Q: What is the target, and what does the starting design look like?

A: The target is a YdhG-like domain-containing protein from Larkinella, and the binder is a nanobody. All the structures and binding outcomes described here are computed predictions; none has been measured.

Target sequence: MTVDEYINRQTPEIHRLLDHIRRLILEAAPRIQEKINWGVPFYSHKGQLCYLNPLRSSEVAVDLCFLRGYELTNAQNVLENRGRRTVRSLVIRAGEVNEELIRELLQEAIQLNETSKEKPATFQRKRD

Starting design: EVQLVESGGGLVQAGESLRLSCAASGSLSDFETVGWYRQPPGKQREGVAAIIDDDTILYAESVKGRFAISKANAKNTVYLQMNSLRPEDTAVYYCKVEWGTFGYWGQGTQVTVSS

The two are predicted to dock like this:
């Protein structure tokens, strides 16, 4: 299954929201790789970058999940921890897409992959 | 280094169930993601189910509602319950644990579903 096929199977509102966020991701760097893994879109750029998880709720929302989220500065305090060790994420609701914020998060995550290698989980699970 | 050993594969008829197990030589809590992949005959390996950060459980569309992933941290074991099996579920099933770009694969266990 391709990401296009995945998105086309969503409700119209989730489809539009996914298309919007996908565009922001693919524009953030050249040659970002995109695939369906475990039923959701995954993105990589010199390592794992992020995945998109549509939320099962009455609200139209997509969770943008950064796989190296614990290493991001989170300067605007917008990424949620929810008791996760490494993943940090931003719930994006229809009508509430802050493109500038999302681009900043993506650029930091891309720069992180370009300038440093991921470390073993037992050593780097939490930043102090 | 982590070693993974899958078990529970075999030959079954369509509609039957199998439970796969993957025993890890190290602590499963050390990994961001524990999951199952499969490689159907003549096809590329594909992700089936995963538990990410003990929080998010994801499934391939083709197995949703039929398969259930779980883990027992006290036993360092990941499970895949496969119900309502179909011939297209025939594949070598692999467990994988990963963190960042690092990952360890098991050797695989064959599942064959006959009509």

Q: How does the starting design sit on the target?

A: In the model, three parts of the binder share the work. Around the target's W38, the binder's T33, Y37, A50 and L58 lie against the indole ring, L58 also reaches V40, and the backbone of A49 hydrogen-bonds to W38. I52 rests on the target's Y51.

Next to this is a basic stretch of the target, R84 and R85, which faces acidic binder residues. D53 forms a salt bridge with R85, hydrogen-bonds to T86 and to the backbone of T86 and V87, and lies against R84, R85 and V87. D54 forms a second salt bridge with R85, D55 sits against R84, and the backbone of F31 hydrogen-bonds to R85.

On the third side, the binder's W99 covers the target's K119 and P120 and hydrogen-bonds to the backbone of K119, while F102 also leans on K119. Two binder lysines sit near like charges: K64 by R56, and K71 by R85. This design is the first parent.

## Variant 1: F31→L and T101→V

Q: I have been asked to check this one: is the variant with F31→L and T101→V a better binder than the parent?

A: No, it is predicted to be a poorer binder, so the parent stays. In the parent, F31 offers a backbone hydrogen bond to the target's R85; L31 gives that up and rests on F123 instead, where the binder's V2 joins it. T101 has only slight contact with the target's G47 and E118, and V101 has no lasting contact. One contact is traded for another, so the model does not show clearly why the pair loses, or which mutation is responsible.

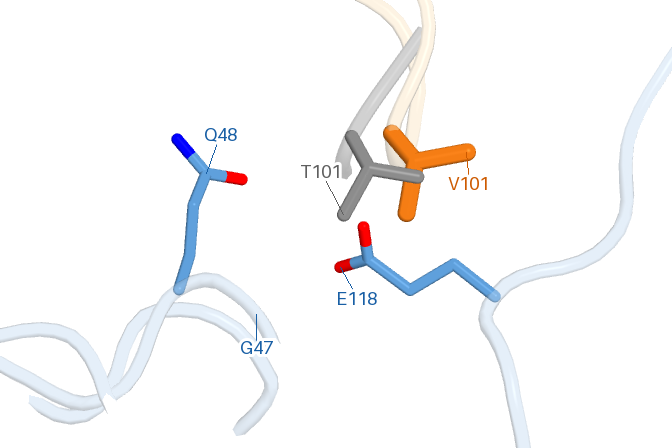
Close-up of T101→V, with the old side chain in gray, the new one in orange and the target's G47, Q48 and E118 in blue. Throughout, dashed lines are the polar contacts of just the one model drawn; a bond that most other predictions lack is treated as absent in the text.

## Variant 2: D54→F and W99→V

Q: Do D54→F and W99→V together confer improved recognition of the target?

A: No, recognition is predicted to worsen greatly, and the parent is kept. D54 starts in a salt bridge with the target's R85, and W99 starts over K119 and P120 with a hydrogen bond to the backbone of K119. The model finds no trustworthy placement for the variant, so its new contacts cannot be read. A likely factor is charge: phenylalanine is neutral and cannot replace the salt bridge to R85.

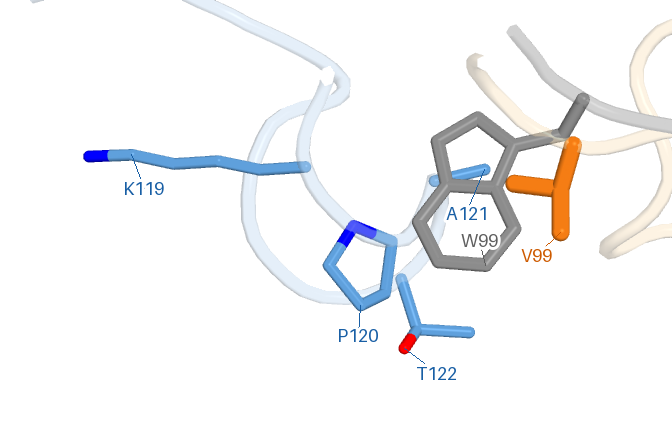
Close-up of W99→V, with the variant laid onto the earlier design's pose, near the target's K119, P120, A121 and T122.

## Variant 3: T33→D and E98→K

Q: Gain, loss or no change from T33→D with E98→K?

A: A large predicted loss; the parent is unchanged. T33 sits against the target's W38, and E98 makes only light contact with W38 and Q48. With both replaced, the predicted interface is too uncertain to interpret. Threonine has a methyl group that can rest on an aromatic ring, whereas aspartate brings a charge, which probably suits W38 less well. E98→K also reverses a charge, so the blame cannot be divided.

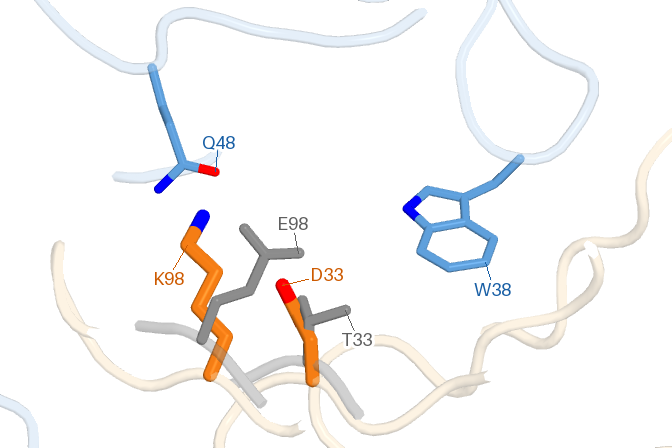
Close-up of T33→D and E98→K beside the target's W38 and Q48.

## Variant 4: D30→W and T33→N

Q: Evaluate how D30→W and T33→N affect this binder compared with the parent.

A: The variant probably underperforms the parent by a wide margin, and is not carried forward. D30 only grazes the target's T122 in the parent, while T33 again covers W38. The model cannot settle on a reliable pose for the new pair. Asparagine lacks threonine's methyl group, which may weaken the contact with W38, but the much bulkier W30 could equally be at fault.

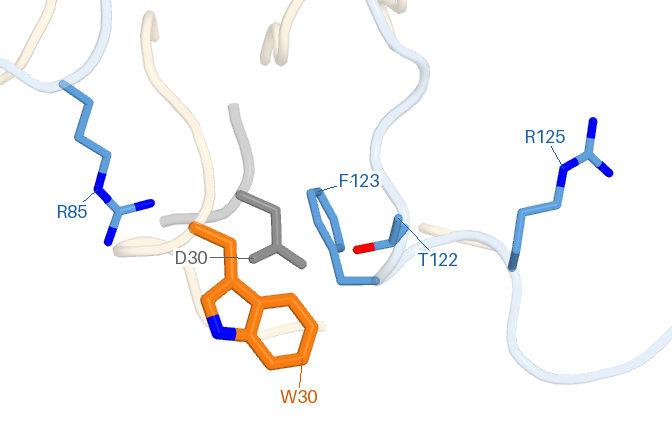
Close-up of D30→W near the target's R85, T122, F123 and R125.

## Variant 5: S29→V and I52→L

Q: What happens to binding in the variant with S29→V and I52→L?

A: It likely goes down, and by a lot, so the parent remains. S29 has a glancing contact with the target's R85, and I52 lies on Y51. Both changes look mild, since leucine is as large and as greasy as isoleucine, only branched differently. Yet the prediction no longer supports a dependable interface, and the parent's contacts do not explain so large a drop.

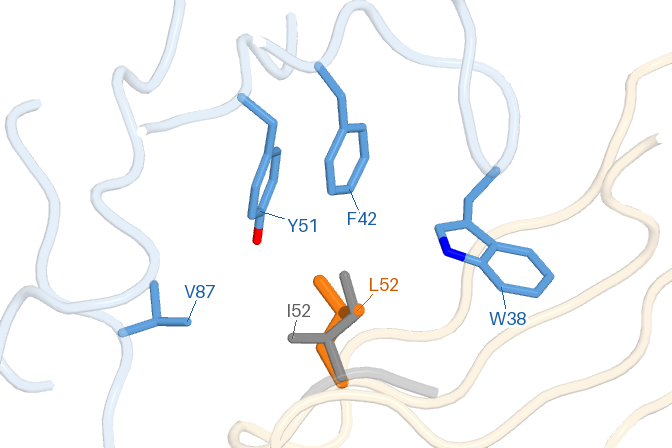
Close-up of I52→L near the target's W38, F42, Y51 and V87.

## Variant 6: W99→V and Y104→K

Q: Could you help me check whether the variant with W99→V and Y104→K is a better binder than the parent?

A: Yes, it is predicted to be the better binder, and both mutations enter the new parent. The contacts do not explain why. W99 gives up its hold on the target's K119 and P120, and V99 only brushes P120, A121 and T122. Position 104 has no lasting contact before or after. Still, W99→V was also present in variant 2, so it need not be ruinous by itself, which makes D54→F the likelier culprit there.

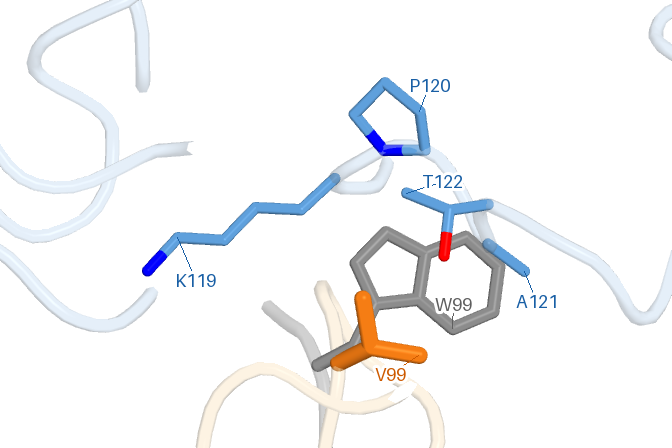
Close-up of W99→V near the target's K119, P120, A121 and T122.

## Variant 7: D53→L and T101→W

Q: Do D53→L and T101→W together improve recognition of the target?

A: No, recognition is predicted to be far worse, and the parent holds. D53 has been bound to R85 by a salt bridge and to R85, T86 and V87 by hydrogen bonds; L53 merely rests on L67 and T86. W101 leaves E118 for Q33, K35, F42, Y43 and S44 of the target, and the whole pose shifts. New contacts to N37 and W38 appear from the binder's Y37, K96 and E98, but F31 loses its backbone bond to R85. Leucine has no charge to offer R85, which probably contributes to the loss.

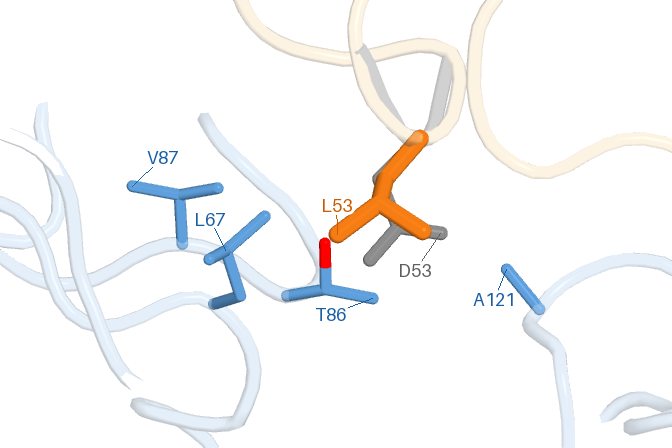
Close-up of D53→L, with the old binder laid onto the new pose, near the target's L67, T86, V87 and A121.

## Variant 8: D30→T and A50→L

Q: Gain, loss or no change from D30→T with A50→L?

A: Loss, and a large one by prediction; the parent stays in place. D30 rests on the target's F123 and A50 on W38. After the change, no pose is predicted with enough certainty to compare contacts. Leucine is considerably larger than alanine, so there may not be room for it against W38, although D30→T changes at the same time and could share the blame.

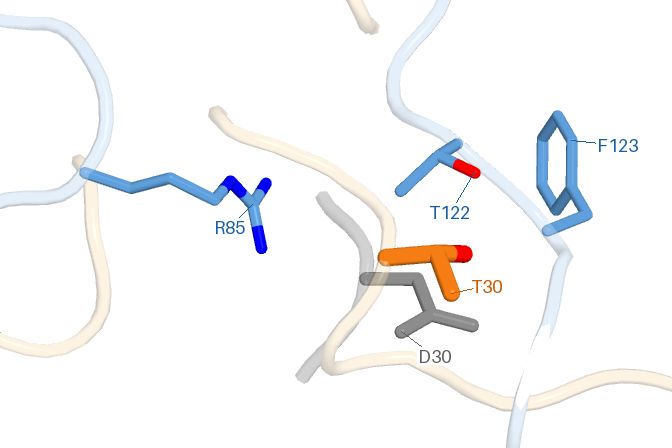
Close-up of D30→T near the target's R85, T122 and F123.

## Variant 9: L58→W and T101→Y

Q: Evaluate how L58→W and T101→Y affect this binder compared with the parent.

A: The variant probably underperforms the parent badly, so neither mutation is kept. L58 nestles among the target's W38, V40 and F42, and T101 touches E118. The variant's placement is too doubtful to say where either new side chain goes. Both replacements are much larger than the originals, and crowding is a plausible cause, but the two cannot be separated.

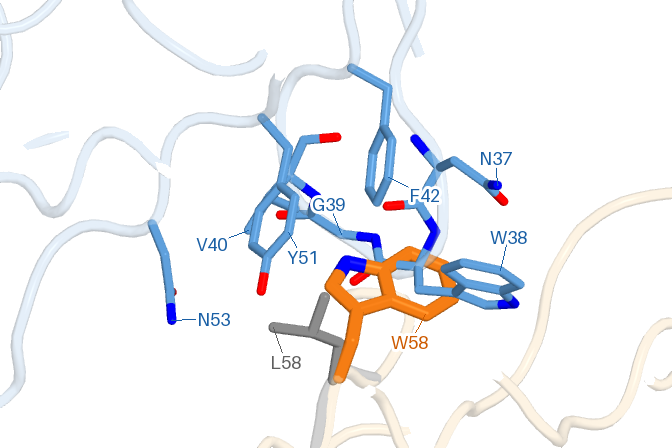
Close-up of L58→W, with the variant laid onto the earlier design's pose, near the target's N37, W38, G39, V40, F42, Y51 and N53.

## Variant 10: D30→W and D53→E

Q: What happens to binding in the variant with D30→W and D53→E?

A: It likely goes down, though less drastically than in the variant before, and the parent is retained. W30 moves from the target's F123 to T122 and gains a backbone hydrogen bond to R85. E53 keeps the hydrogen bonds to R85, T86 and V87 but loses the salt bridge with R85, while the binder's D55 gains salt bridges with R82 and R84. Glutamate has the same charge on a longer side chain, which may fit this spot less well.

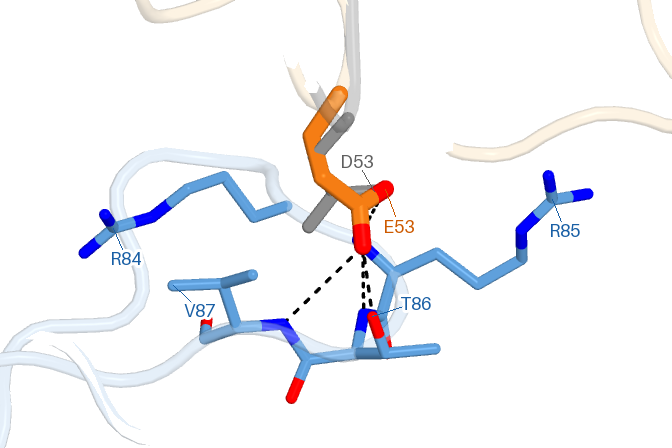
Close-up of D53→E near the target's R84, R85, T86 and V87.

## Variant 11: F31→D and V99→Y

Q: Is the variant with F31→D and V99→Y a better binder than the parent, as far as you can tell?

A: Yes, the prediction makes it the better binder, and both mutations are carried forward. Y99 fills a region that V99 only brushed, meeting the target's R68, Y70, E71, T86, P120 and F123 and hydrogen-bonding to E71. D31 gives up the backbone bond to R85 and touches T86. The pose shifts: T33 gains a hydrogen bond to Q48, E32 reaches F123 and E98 reaches Q48, while S29, D55 and L58 each lose a contact. Tyrosine's combination of ring and hydroxyl probably suits this mixed surface, though F31→D may also help.

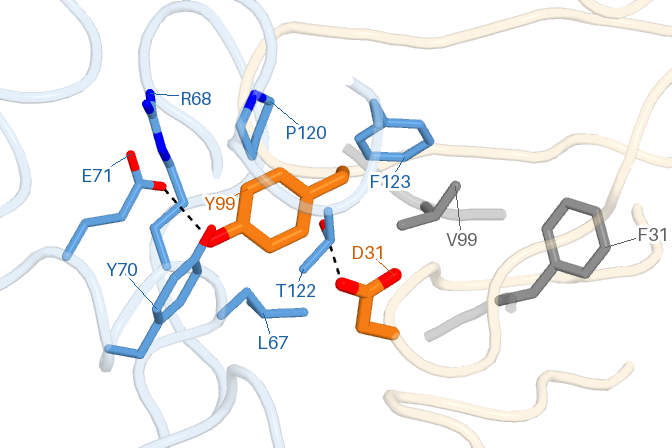
Close-up of F31→D and V99→Y near the target's L67, R68, Y70, E71, P120, T122 and F123.

## Variant 12: D53→E and T101→R

Q: Does pairing D53→E with T101→R confer improved recognition?

A: No, recognition is predicted to worsen greatly, and the parent is unchanged. E53 retains only a hydrogen bond to the target's T86, where D53 also held R85 and V87. R101 swaps T101's contact with N113 for a light touch on K46 and G47. Y99 loses R68, T86 and its hydrogen bond to E71, and new bonds from V2 and E32 to T122 do not make up for it. As in variant 10, the longer acid at position 53 is a plausible weak point, but not a proven one.

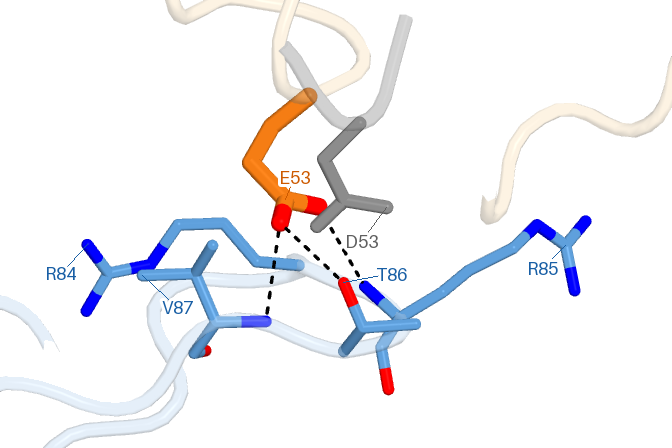
Close-up of D53→E near the target's R84, R85, T86 and V87.

## Variant 13: E98→M and G100→N

Q: Gain, loss or no change from E98→M with G100→N?

A: A predicted loss, so the parent continues. M98 leaves the target's Q48 for the greasier W38, F42 and L67. G100 has been hydrogen-bonding to Q48 through its backbone; N100 drops this and rests on A121. The pose shifts, and T33 loses both W38 and its hydrogen bond to Q48. That displacement of T33 may outweigh the new contacts, which include L58 on F42 and D55 on R84.

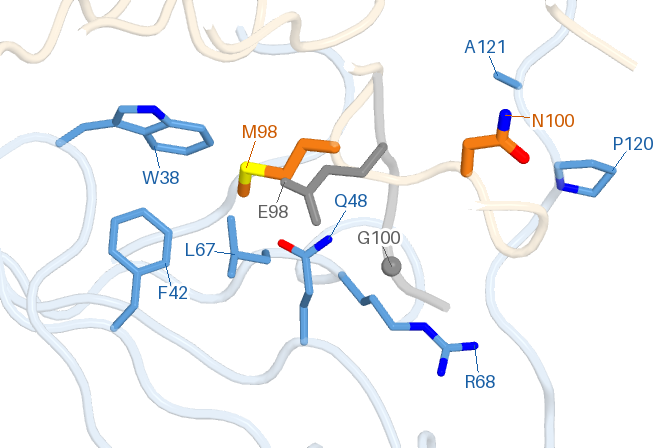
Close-up of E98→M and G100→N near the target's W38, F42, Q48, L67, R68, P120 and A121.

## Variant 14: G100→R and T101→R

Q: Evaluate how G100→R and T101→R affect this binder compared with the parent.

A: The variant probably outperforms the parent, and both arginines are carried forward. R100 gives up the backbone bonds to the target's Q48 but forms a salt bridge with E71, despite lying close to the like-charged R68. R101 hydrogen-bonds to the backbone of N113 and lies along K46. E1 and V2 gain backbone bonds to Q124 and T122, while D31, E32 and I52 each lose a contact. The attraction between R100 and E71 is a likely contributor. T101→R was also in variant 12, so it is evidently not harmful in every setting.

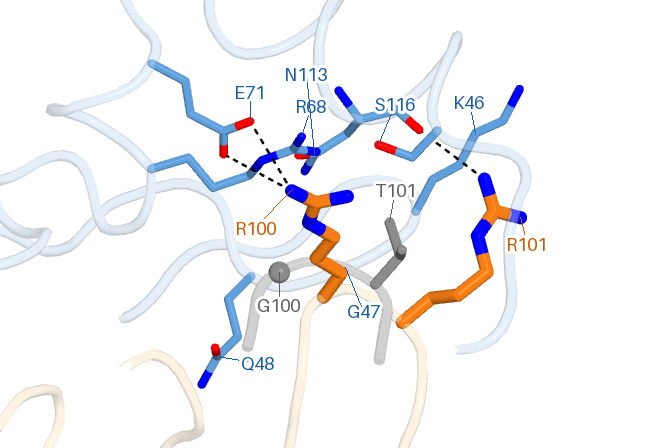
Close-up of G100→R and T101→R near the target's K46, G47, Q48, R68, E71, N113 and S116.

## Variant 15: T33→S and G103→N

Q: What happens to binding in the variant with T33→S and G103→N?

A: It likely goes down sharply, and the parent stands. T33 covers the target's W38 and hydrogen-bonds to Q48, while G103 has only a faint contact with F123. The variant yields no interface certain enough to describe. Serine keeps threonine's hydroxyl but lacks its methyl group, so weaker contact with W38 is a reasonable suspicion; G103→N may matter too.

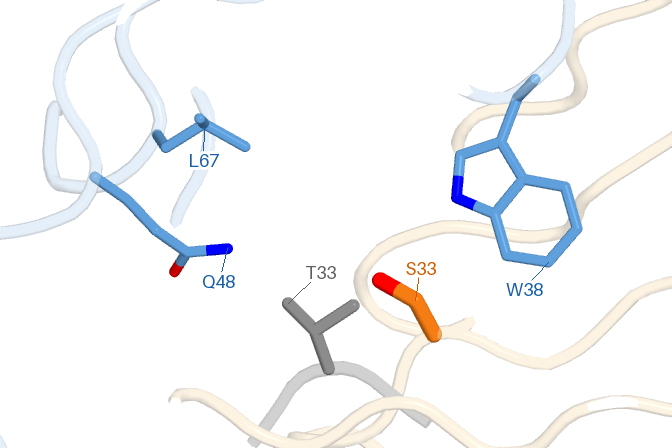
Close-up of T33→S near the target's W38, Q48 and L67.

## Variant 16: I52→L and D53→T

Q: One more to check, please: is the variant with I52→L and D53→T a better binder than the parent?

A: No, it is predicted to be a much poorer binder, and neither mutation is kept. I52 touches the target's W38, L67 and V87; L52 keeps W38, reaches Y51 and loses the other two. T53 still hydrogen-bonds to T86, and its backbone bonds to R85, but the side-chain bonds to the backbone of R85, T86 and V87 disappear. T56 also loses V87, though D30 gains a backbone bond to R85. Threonine is neutral, so it probably suits the basic surroundings of R85 less well than aspartate.

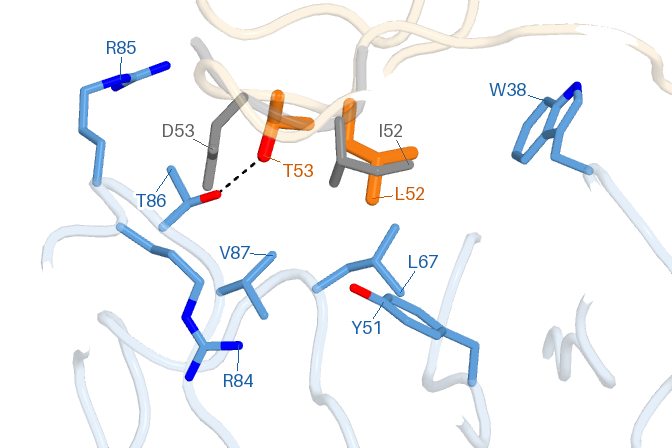
Close-up of I52→L and D53→T near the target's W38, Y51, L67, R84, R85, T86 and V87.

## The final design

Q: Which design is the overall best?

A: It is variant 14, which carries F31→D, W99→Y (reached by way of valine), G100→R, T101→R and Y104→K. It is predicted to bind far better than the starting design, and its modelled interface is confident.

Final design: EVQLVESGGGLVQAGESLRLSCAASGSLSDDETVGWYRQPPGKQREGVAAIIDDDTILYAESVKGRFAISKANAKNTVYLQMNSLRPEDTAVYYCKVEYRRFGKWGQGTQVTVSS

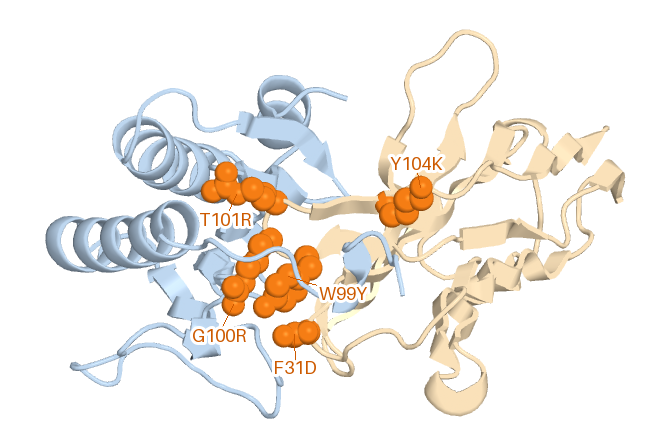
The whole final complex, with the target in pale blue, the binder in pale orange and the side chains that differ from the start as orange spheres.

## What this target wants from a binder

Q: Which positions carry the interface, and what does each need?

A: The predictions favor an acid at the target's R85. D53 is the busiest contact, and every replacement tried there (leucine, glutamate twice, threonine) came with a loss, so both the charge and the short side chain seem worth keeping. D54 adds a salt bridge to R85, and its one replacement, by phenylalanine, also fared badly.

Around the target's W38, they favor small or medium side chains that fit closely: T33, A50, I52 and L58. Aspartate, asparagine and serine at 33, leucine at 50 and 52, and tryptophan at 58 all appeared in variants that lost heavily. Each had a partner mutation, so these are strong suspicions, not isolated effects.

On the side formed by the target's E71, N113, P120 and F123, change has paid off. Tyrosine at 99 and arginines at 100 and 101 accompany predicted gains, with R100 paired to E71 and R101 bonded to N113. Position 101 depends on context, though: valine, tryptophan and tyrosine there all came with losses, as did arginine when paired with D53→E.

Q: What should a designer avoid?

A: The predictions advise against removing or lengthening the acid at 53, trading T33 for a more polar residue, and crowding W38 with larger side chains. They also leave open questions: the gain from W99→V with Y104→K has no clear explanation in the contacts, and the share owed to F31→D is unknown. Testing those mutations singly would teach the most.